A flat, partly greasy protein surface poses a chemical problem: a binder has to cover its nonpolar side chains while finding partners for the polar groups it buries along with them. On this DUF2190 family protein from Oecophyllibacter saccharovorans, the site mixed valines and leucines on strands with hydroxyl groups, exposed backbone and a short helical stretch. All structures and binding outcomes described here were computed, not measured.

Target sequence: MAVTPLSLQPGLALQQGLQTVFTAPGGTTVVTSGVAANSADSITTLSVSVTRAGGQAVFLIPARQVATMGTDLLPELSGLVLNKGDVLSAGGAGLQLVLNGYSLS

Starting binder, a 92-residue minibinder: SREELREFLKELARNAGDEITDEEIDNLFRYLSPEDFENMVDFYEKFKGDKEKIRLVFEVVKRRGKYLPEMSPGAREFKISEFRKLLKILSQ

Computed backbone of the complex, before any changes:
């Protein structure tokens, strides 16, 4: 089994509504770290969900405020295992999102 | 013993090129089962020469030690089940 570091989401400016931020490819993906950084001058609410292929969205972070100039380290995402077609979605107007992890093959 | 497991976790951290605090270790003792530690030791003995597997597992373990106390009981249960799933996959 090969274990390869992977930039899952190298950088994305989030909108208020949930949007796809990563769709897992074939094999297995493990999320290990990420940041959601608020460079806006107001508090923004972060939401993160996972949707398994053929399933319903499940919130990992339903709503969490991120202070102005604050950074959320997304501890709920660490170690999350994703199979082919699983989708991570996130929302939070003005947040910048980065996700890192590993591909297992 | 717990003392041996503490030294094991510090060795795992060093092998991953990182470190782990005694507070993080104590949190792991609080929330993980003896079987979880046995599985981590077995994993380490099998794969200690595989730097990427070691780094991945340690990164996940360290984050558990840091953040599990801040989570609700339901969130902790989910994160522990995800860790067990990961170890099973990587041990194949």
């Amino acid at each position: 089994m090969a274990v390869t570091p992977l930039s899952l989401q190298p950088g994305l400016a989030l909108q208020q509504g949930l949007q796809t931020v990563f769709t897992a490819p074939g094999g297995t993906t493990v999320v290990t770290s990420g940041v959601a950084a608020n460079s806006a001058d107001s508090i923004t609410t972060l939401s993160v969900s996972v949707t398994r292929a053929g399933g319903q969205a499940v919130f990992l972070i339903p709503a969490r405020q991120v202070a102005t100039m604050g950074t959320d380290l997304l501890p709920e995402l660490s170690g999350l295992v994703l199979n082919k077609g699983d989708v991570l979605s996130a929302g939070g107007a003005g947040l910048q999102l980065v996700l890192n992890g590993y591909s297992l093959s | 013993s717990r003392e041996e497991l503490r030294e094991f976790l510090k060795e795992l951290a060093r092998n991953a090129g990182d470190e782990i605090t005694d507070e993080e270790i104590d949190n792991l003792f609080r929330y993980l089962s003896p079987e979880d530690f046995e599985n981590m030791v077995d994993f380490y003995e099998k794969f200690k020469g595989d730097k990427e597997k070691i780094r991945l597992v340690f990164e996940v373990v360290k984050r558990r030690g840091k953040y599990l106390p801040e989570m609700s009981p339901g969130a902790r249960e989910f994160k522990i089940s995800e860790f067990r799933k990961l170890l099973k996959i990587l041990s194949q």

The binder met the target with its fourth and fifth helices. Each variant was made from the parent sequence, meaning the best design up to that point, and compared with it.

The first variant changed binder glutamate 52 to methionine and leucine 56 to alanine. Both sat in the fourth helix, Glu52 against target Val3 and Pro5, and Leu56 against target Val3, Val30 and Tyr102. The pair was predicted to reduce affinity sharply and was discarded. No reliable binding arrangement emerged. Alanine may have left the nonpolar patch uncovered, although the two effects could not be separated.

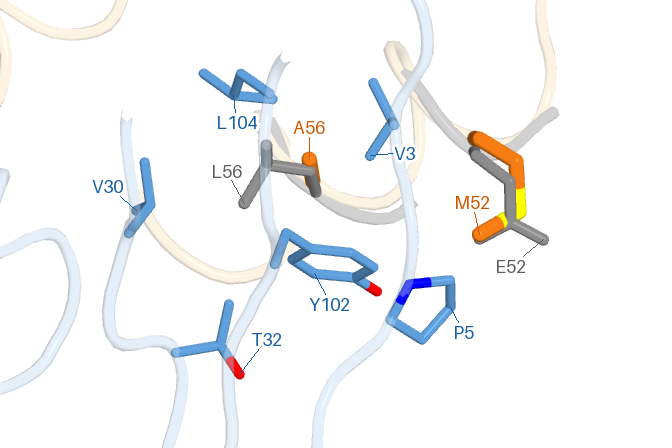
Leucine 56 to alanine and glutamate 52 to methionine near target Val3, Pro5, Val30 and Tyr102, with old side chains gray, new ones orange and target residues blue. In every panel, a dashed line is a polar contact in that particular model; the text goes by what most predictions agree on, which may be fewer bonds.

Next came arginine 63 to lysine and glutamate 82 to lysine. Binder Arg63, in the fourth helix, lay against target Ser33 and Ser78, while Glu82, in the fifth, hydrogen-bonded to the backbone of target Val81. Here the edits greatly lowered predicted binding and were dropped. The complex could not be modelled with confidence. Reversing the charge at position 82 near target Arg52 was one plausible cause.

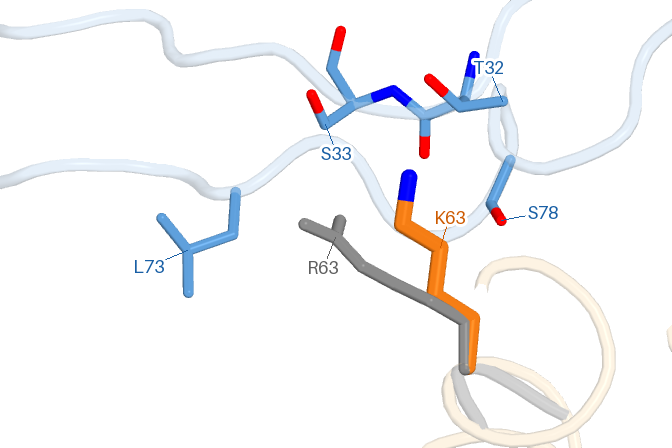
Arginine 63 to lysine, overlaid on the parent's pose, beside target Thr32, Ser33, Leu73 and Ser78.

Binder leucine 56 to serine altered only the side chain covering target Val3, Val30 and Tyr102. This variant probably bound far worse, by prediction, and was set aside. It had no dependable pose. Serine is small and polar, so the result suggested that the interface relied on leucine's nonpolar bulk.

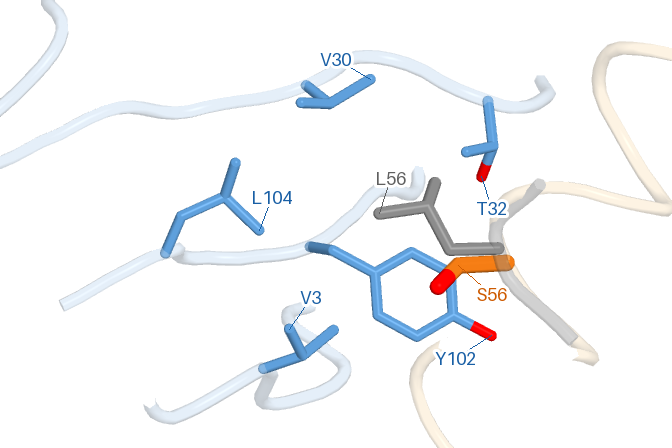
Leucine 56 to serine, overlaid on the parent's pose, near target Val3, Val30 and Tyr102.

Glutamate 59 to histidine replaced a fourth-helix residue that touched and hydrogen-bonded to target Thr32. The edit was predicted to roughly preserve affinity, and the parent sequence stayed. His59 still touched Thr32 and bonded to its backbone and to target Ser78, while binder Arg63 lost contact with target Ser33. One polar arrangement had apparently been traded for an equivalent one.

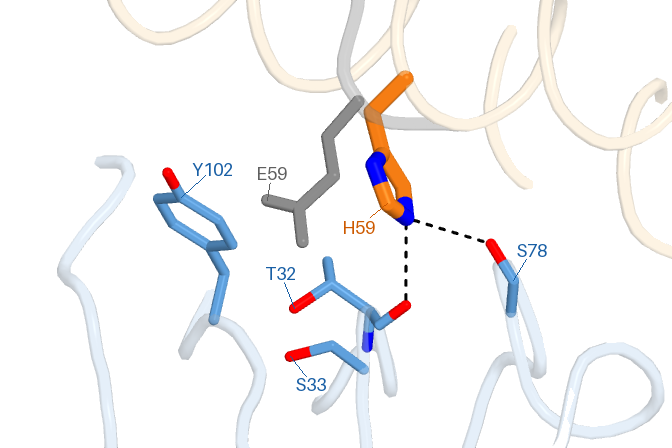
Glutamate 59 to histidine among target Thr32, Ser33, Ser78 and Tyr102.

Another variant combined leucine 56 to phenylalanine with arginine 64 to methionine. Binder Leu56 covered the target's valine and tyrosine patch, and Arg64, two turns along, hydrogen-bonded to the backbone of target Ser78. Here modelled binding fell steeply, and neither edit was kept. With no credible pose, the cause remained open, though a rigid ring may have fitted poorly in leucine's place.

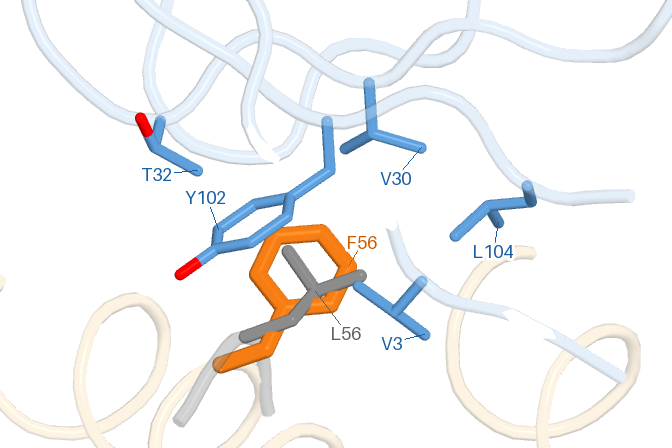
Leucine 56 to phenylalanine near target Val3, Val30, Thr32 and Tyr102.

Arginine 63 to tyrosine was paired with tyrosine 67 to methionine. Binder Arg63 had touched target Ser33 and Ser78, and Tyr67 had rested on target Pro75. The variant was expected to bind worse and was not retained. Tyr63 contacted target Pro75 and Ser78 but not Ser33, and Met67 stayed on Pro75. Losing either arginine's reach or the ring at position 67 could have been responsible.

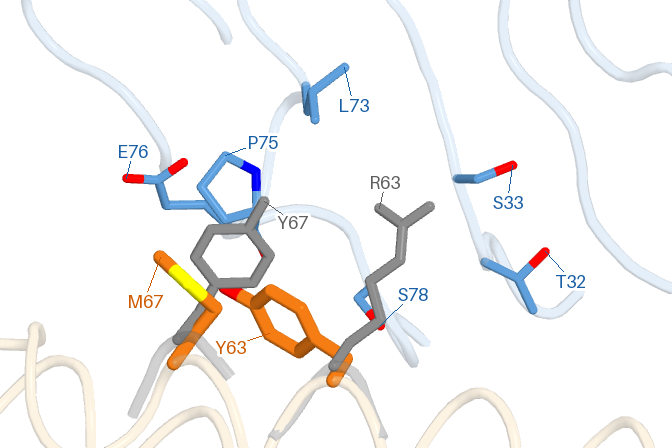
Arginine 63 to tyrosine and tyrosine 67 to methionine near target Ser33, Pro75 and Ser78.

Binder glutamate 52 to leucine removed a charge lying against target Val3 and Pro5. It was predicted to enhance affinity, and this variant became the parent sequence. Leu52 touched the same residues, presumably suiting them better because a hydrocarbon sheds water more readily than a carboxylate. Nearby, binder Glu59 gained a hydrogen bond to target Tyr102 and stopped packing on Thr32, while Leu56 lost contact with target Val3.

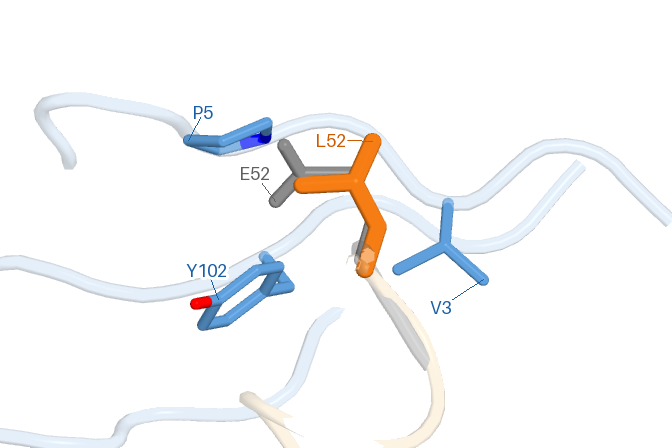
Glutamate 52 to leucine beside target Val3, Pro5 and Tyr102.

Binder tyrosine 67 to histidine changed the ring resting on target Pro75. Here the edit lowered predicted binding, so tyrosine remained. His67 still touched the proline, and the contacts alone did not explain the loss. A smaller, more polar ring may simply have covered it less well.

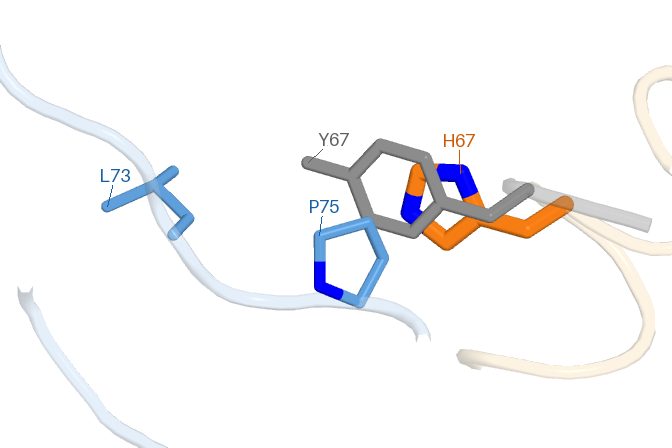
Tyrosine 67 to histidine near target Leu73 and Pro75.

Serine 33 to glutamate was then combined with arginine 64 to methionine. Binder Ser33 lay in a loop without lasting target contact, whereas Arg64 bonded to the backbone of target Ser78. This variant bound better in the prediction, and both edits entered the parent sequence. Neither new residue touched the target consistently. However, binder Met71 now met target Glu76, and binder Lys79 gained a hydrogen bond to the backbone of target Pro75 and contact with Ser78, suggesting an indirect benefit.

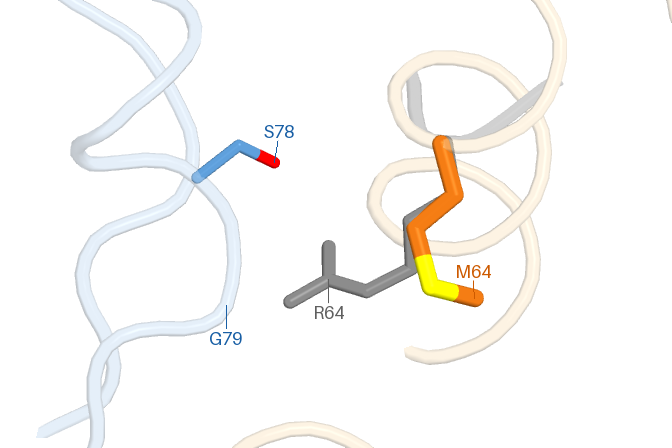
Arginine 64 to methionine near target Ser78 and Gly79.

The next edits were leucine 56 to phenylalanine and lysine 79 to methionine. Binder Leu56 lay on target Val30 and Tyr102, and Lys79, in the fifth helix, bonded to the backbone of target Pro75, Glu76 and Ser78. Together they were predicted to reduce affinity greatly and were discarded. Phe56 additionally reached target Val3 and Thr32, but Met79 merely touched Ser78, and binder Glu59 lost its bonds to target Thr32 and Tyr102. Extra packing apparently could not repay the missing hydrogen bonds.

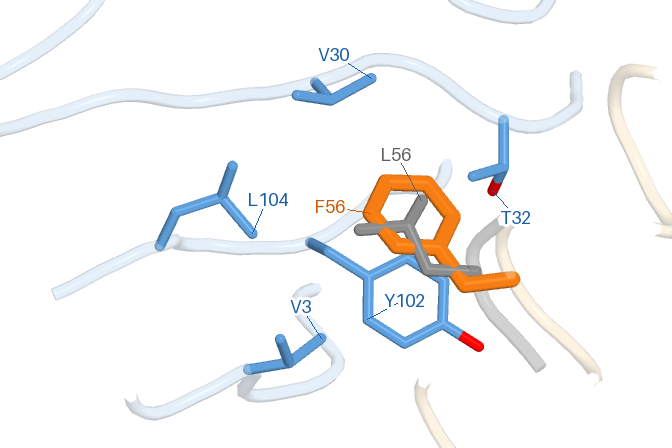
Leucine 56 to phenylalanine among target Val3, Val30, Thr32 and Tyr102.

At the binder's C-terminus, leucine 90 to tyrosine accompanied glutamine 92 to tyrosine. Leu90 sat against target Leu104, and Gln92 only grazed target Met1. Here computed binding dropped heavily, and the parent sequence stood. Tyr90 kept the Leu104 contact, but Tyr92 found no stable partner. Some contacts formed around that end of the site, while binder Met71, Lys85 and Leu86 lost target Glu76, Val81 and Val30, respectively. The added bulk may have shifted the fifth helix.

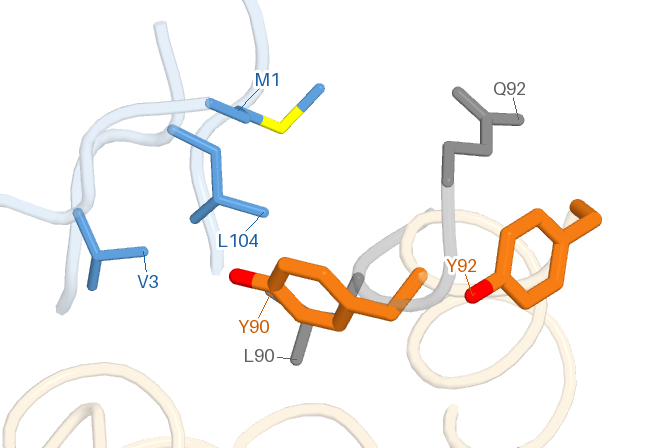
Leucine 90 to tyrosine and glutamine 92 to tyrosine near target Met1, Val3 and Leu104.

Arginine 55 to tyrosine and glutamate 59 to aspartate changed fourth-helix residues that both hydrogen-bonded to target Tyr102, with Glu59 also bonding to target Thr32. The variant was expected to bind much worse and was dropped. Tyr55 made no persistent contact, Asp59 just brushed Thr32, and neighboring binder residues lost packing on target Val3, Pro5 and Val30. Aspartate was probably too short to span the site, though either edit could have contributed.

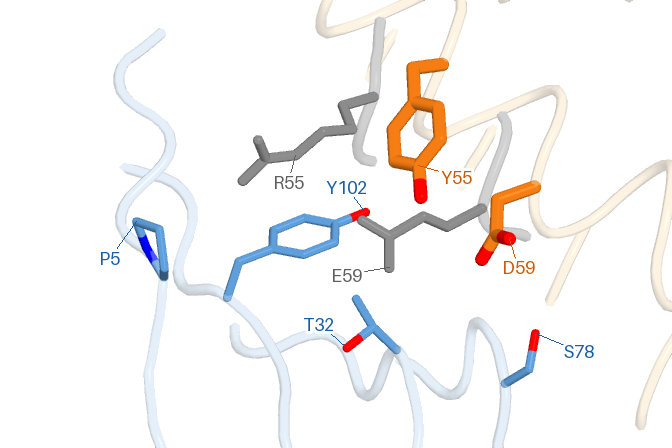
Glutamate 59 to aspartate and arginine 55 to tyrosine near target Thr32 and Tyr102.

Binder glutamate 33 to serine restored the original residue in a loop with no regular target contact. It was predicted to leave affinity about unchanged, so the parent sequence kept Glu33. Serine made no lasting contact either. This reversal implied that the earlier paired gain came mainly from arginine 64 to methionine.

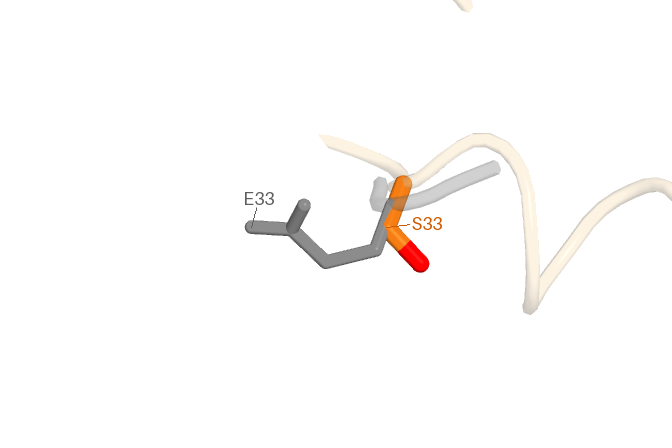
Glutamate 33 to serine in the binder, with no target residue close enough to be drawn.

Leucine 56 to glutamate was tested with arginine 63 to lysine. Binder Leu56 covered target Val30 and Tyr102, while Arg63 touched target Ser33 and Ser78 and bonded to the backbone of Leu73. Here the edits lowered predicted binding severely and were not kept. Glu56 retained only target Tyr102, Lys63 only Ser78, and binder Glu59 lost its bond to target Thr32. A charge on the nonpolar patch was likely costly, and lysine lacked arginine's broad hydrogen-bonding tip.

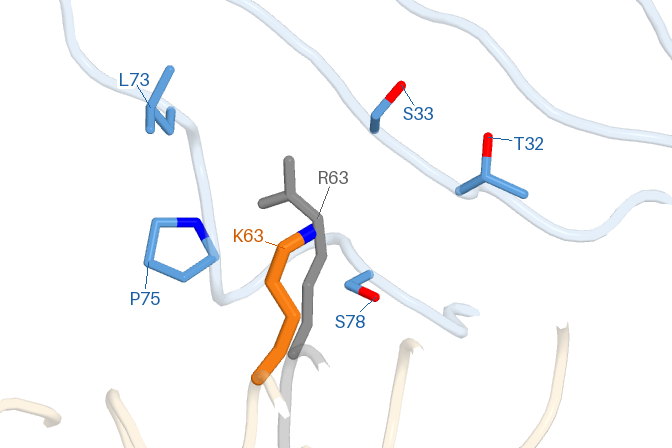
Arginine 63 to lysine near target Thr32, Ser33, Leu73 and Ser78.

Leucine 56 to phenylalanine was also paired with isoleucine 89 to valine. Binder Leu56 lay on target Val30 and Tyr102, and Ile89, in the fifth helix, on target Met1. This variant probably bound far worse, according to the model, and was set aside. No trustworthy pose was found. Phe56 had now accompanied large losses with different partner edits, which cast suspicion on it without isolating its effect.

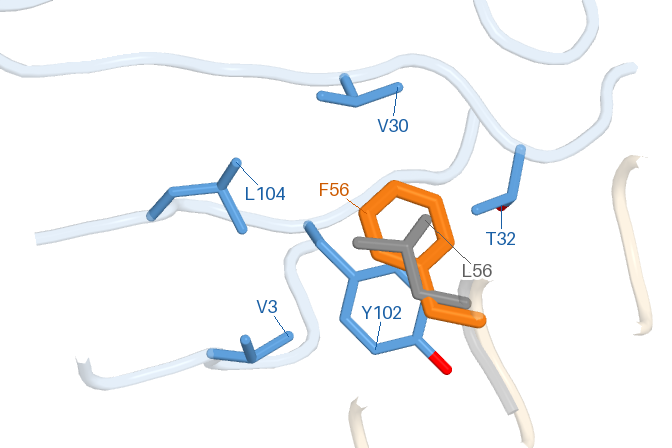
Leucine 56 to phenylalanine beside target Val3, Val30, Tyr102 and Leu104.

Phenylalanine 37 to leucine, in the binder's third helix, came with alanine 75 to leucine, in its fifth. Neither original residue touched the target consistently. The pair was predicted to enhance affinity, and both edits were carried forward. Leu37 remained out of contact, but Leu75 reached target Glu76, while binder Lys79 gave up its bond to target Pro75 and its packing on Ser78. The longer side chain may have extended the interface, although a change within the binder from Leu37 could also have helped.

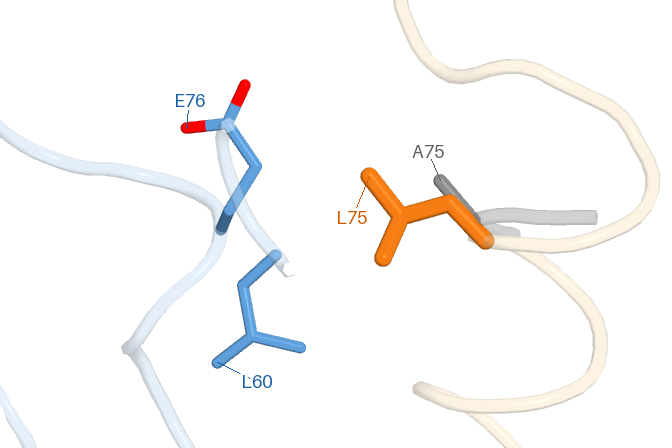
Alanine 75 to leucine near target Leu60 and Glu76.

That variant was the best overall and was predicted to bind far better than the start, with a confidently modelled interface. It differed by Glu33, Leu37, Leu52, Met64 and Leu75.

Final binder: SREELREFLKELARNAGDEITDEEIDNLFRYLEPEDLENMVDFYEKFKGDKLKIRLVFEVVKRMGKYLPEMSPGLREFKISEFRKLLKILSQ

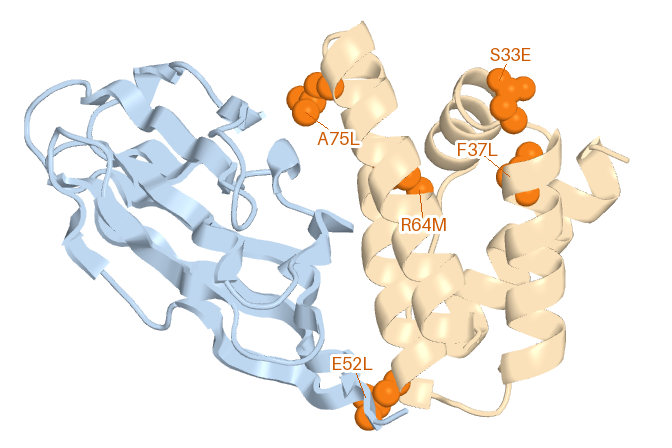
The whole final complex, with the target pale blue, the binder pale orange and side chains that differ from the start as orange spheres.

On the target's strands, the predictions favored medium-sized nonpolar side chains: binder Leu52 over target Val3 and Pro5, and binder Leu56 over target Val30 and Tyr102. Binder Phe78, Leu86, Ile89 and Leu90 extended that cover to target Leu60, Leu80, Val30, Met1 and Leu104. Around the target's helical stretch, they favored binder Tyr67 on Pro75, with binder Met71 and Leu75 against Glu76. Methionine was preferred to arginine at binder position 64, despite making no steady contact.

The favored polar side chains were mostly long ones. Binder Arg55 and Glu59 bonded to target Tyr102, Glu59 and Arg63 to target Thr32, and Lys79 to the backbone of target Glu76 and Ser78, while binder Glu82 formed a salt bridge with target Arg52. The predictions argued against a small or polar residue at binder position 56 and histidine at 67. Less firmly, because those edits came in pairs, they also disfavored phenylalanine at 56, aspartate at 59, replacements for Arg55, Arg63, Lys79 or Glu82, and bulky rings at the C-terminus.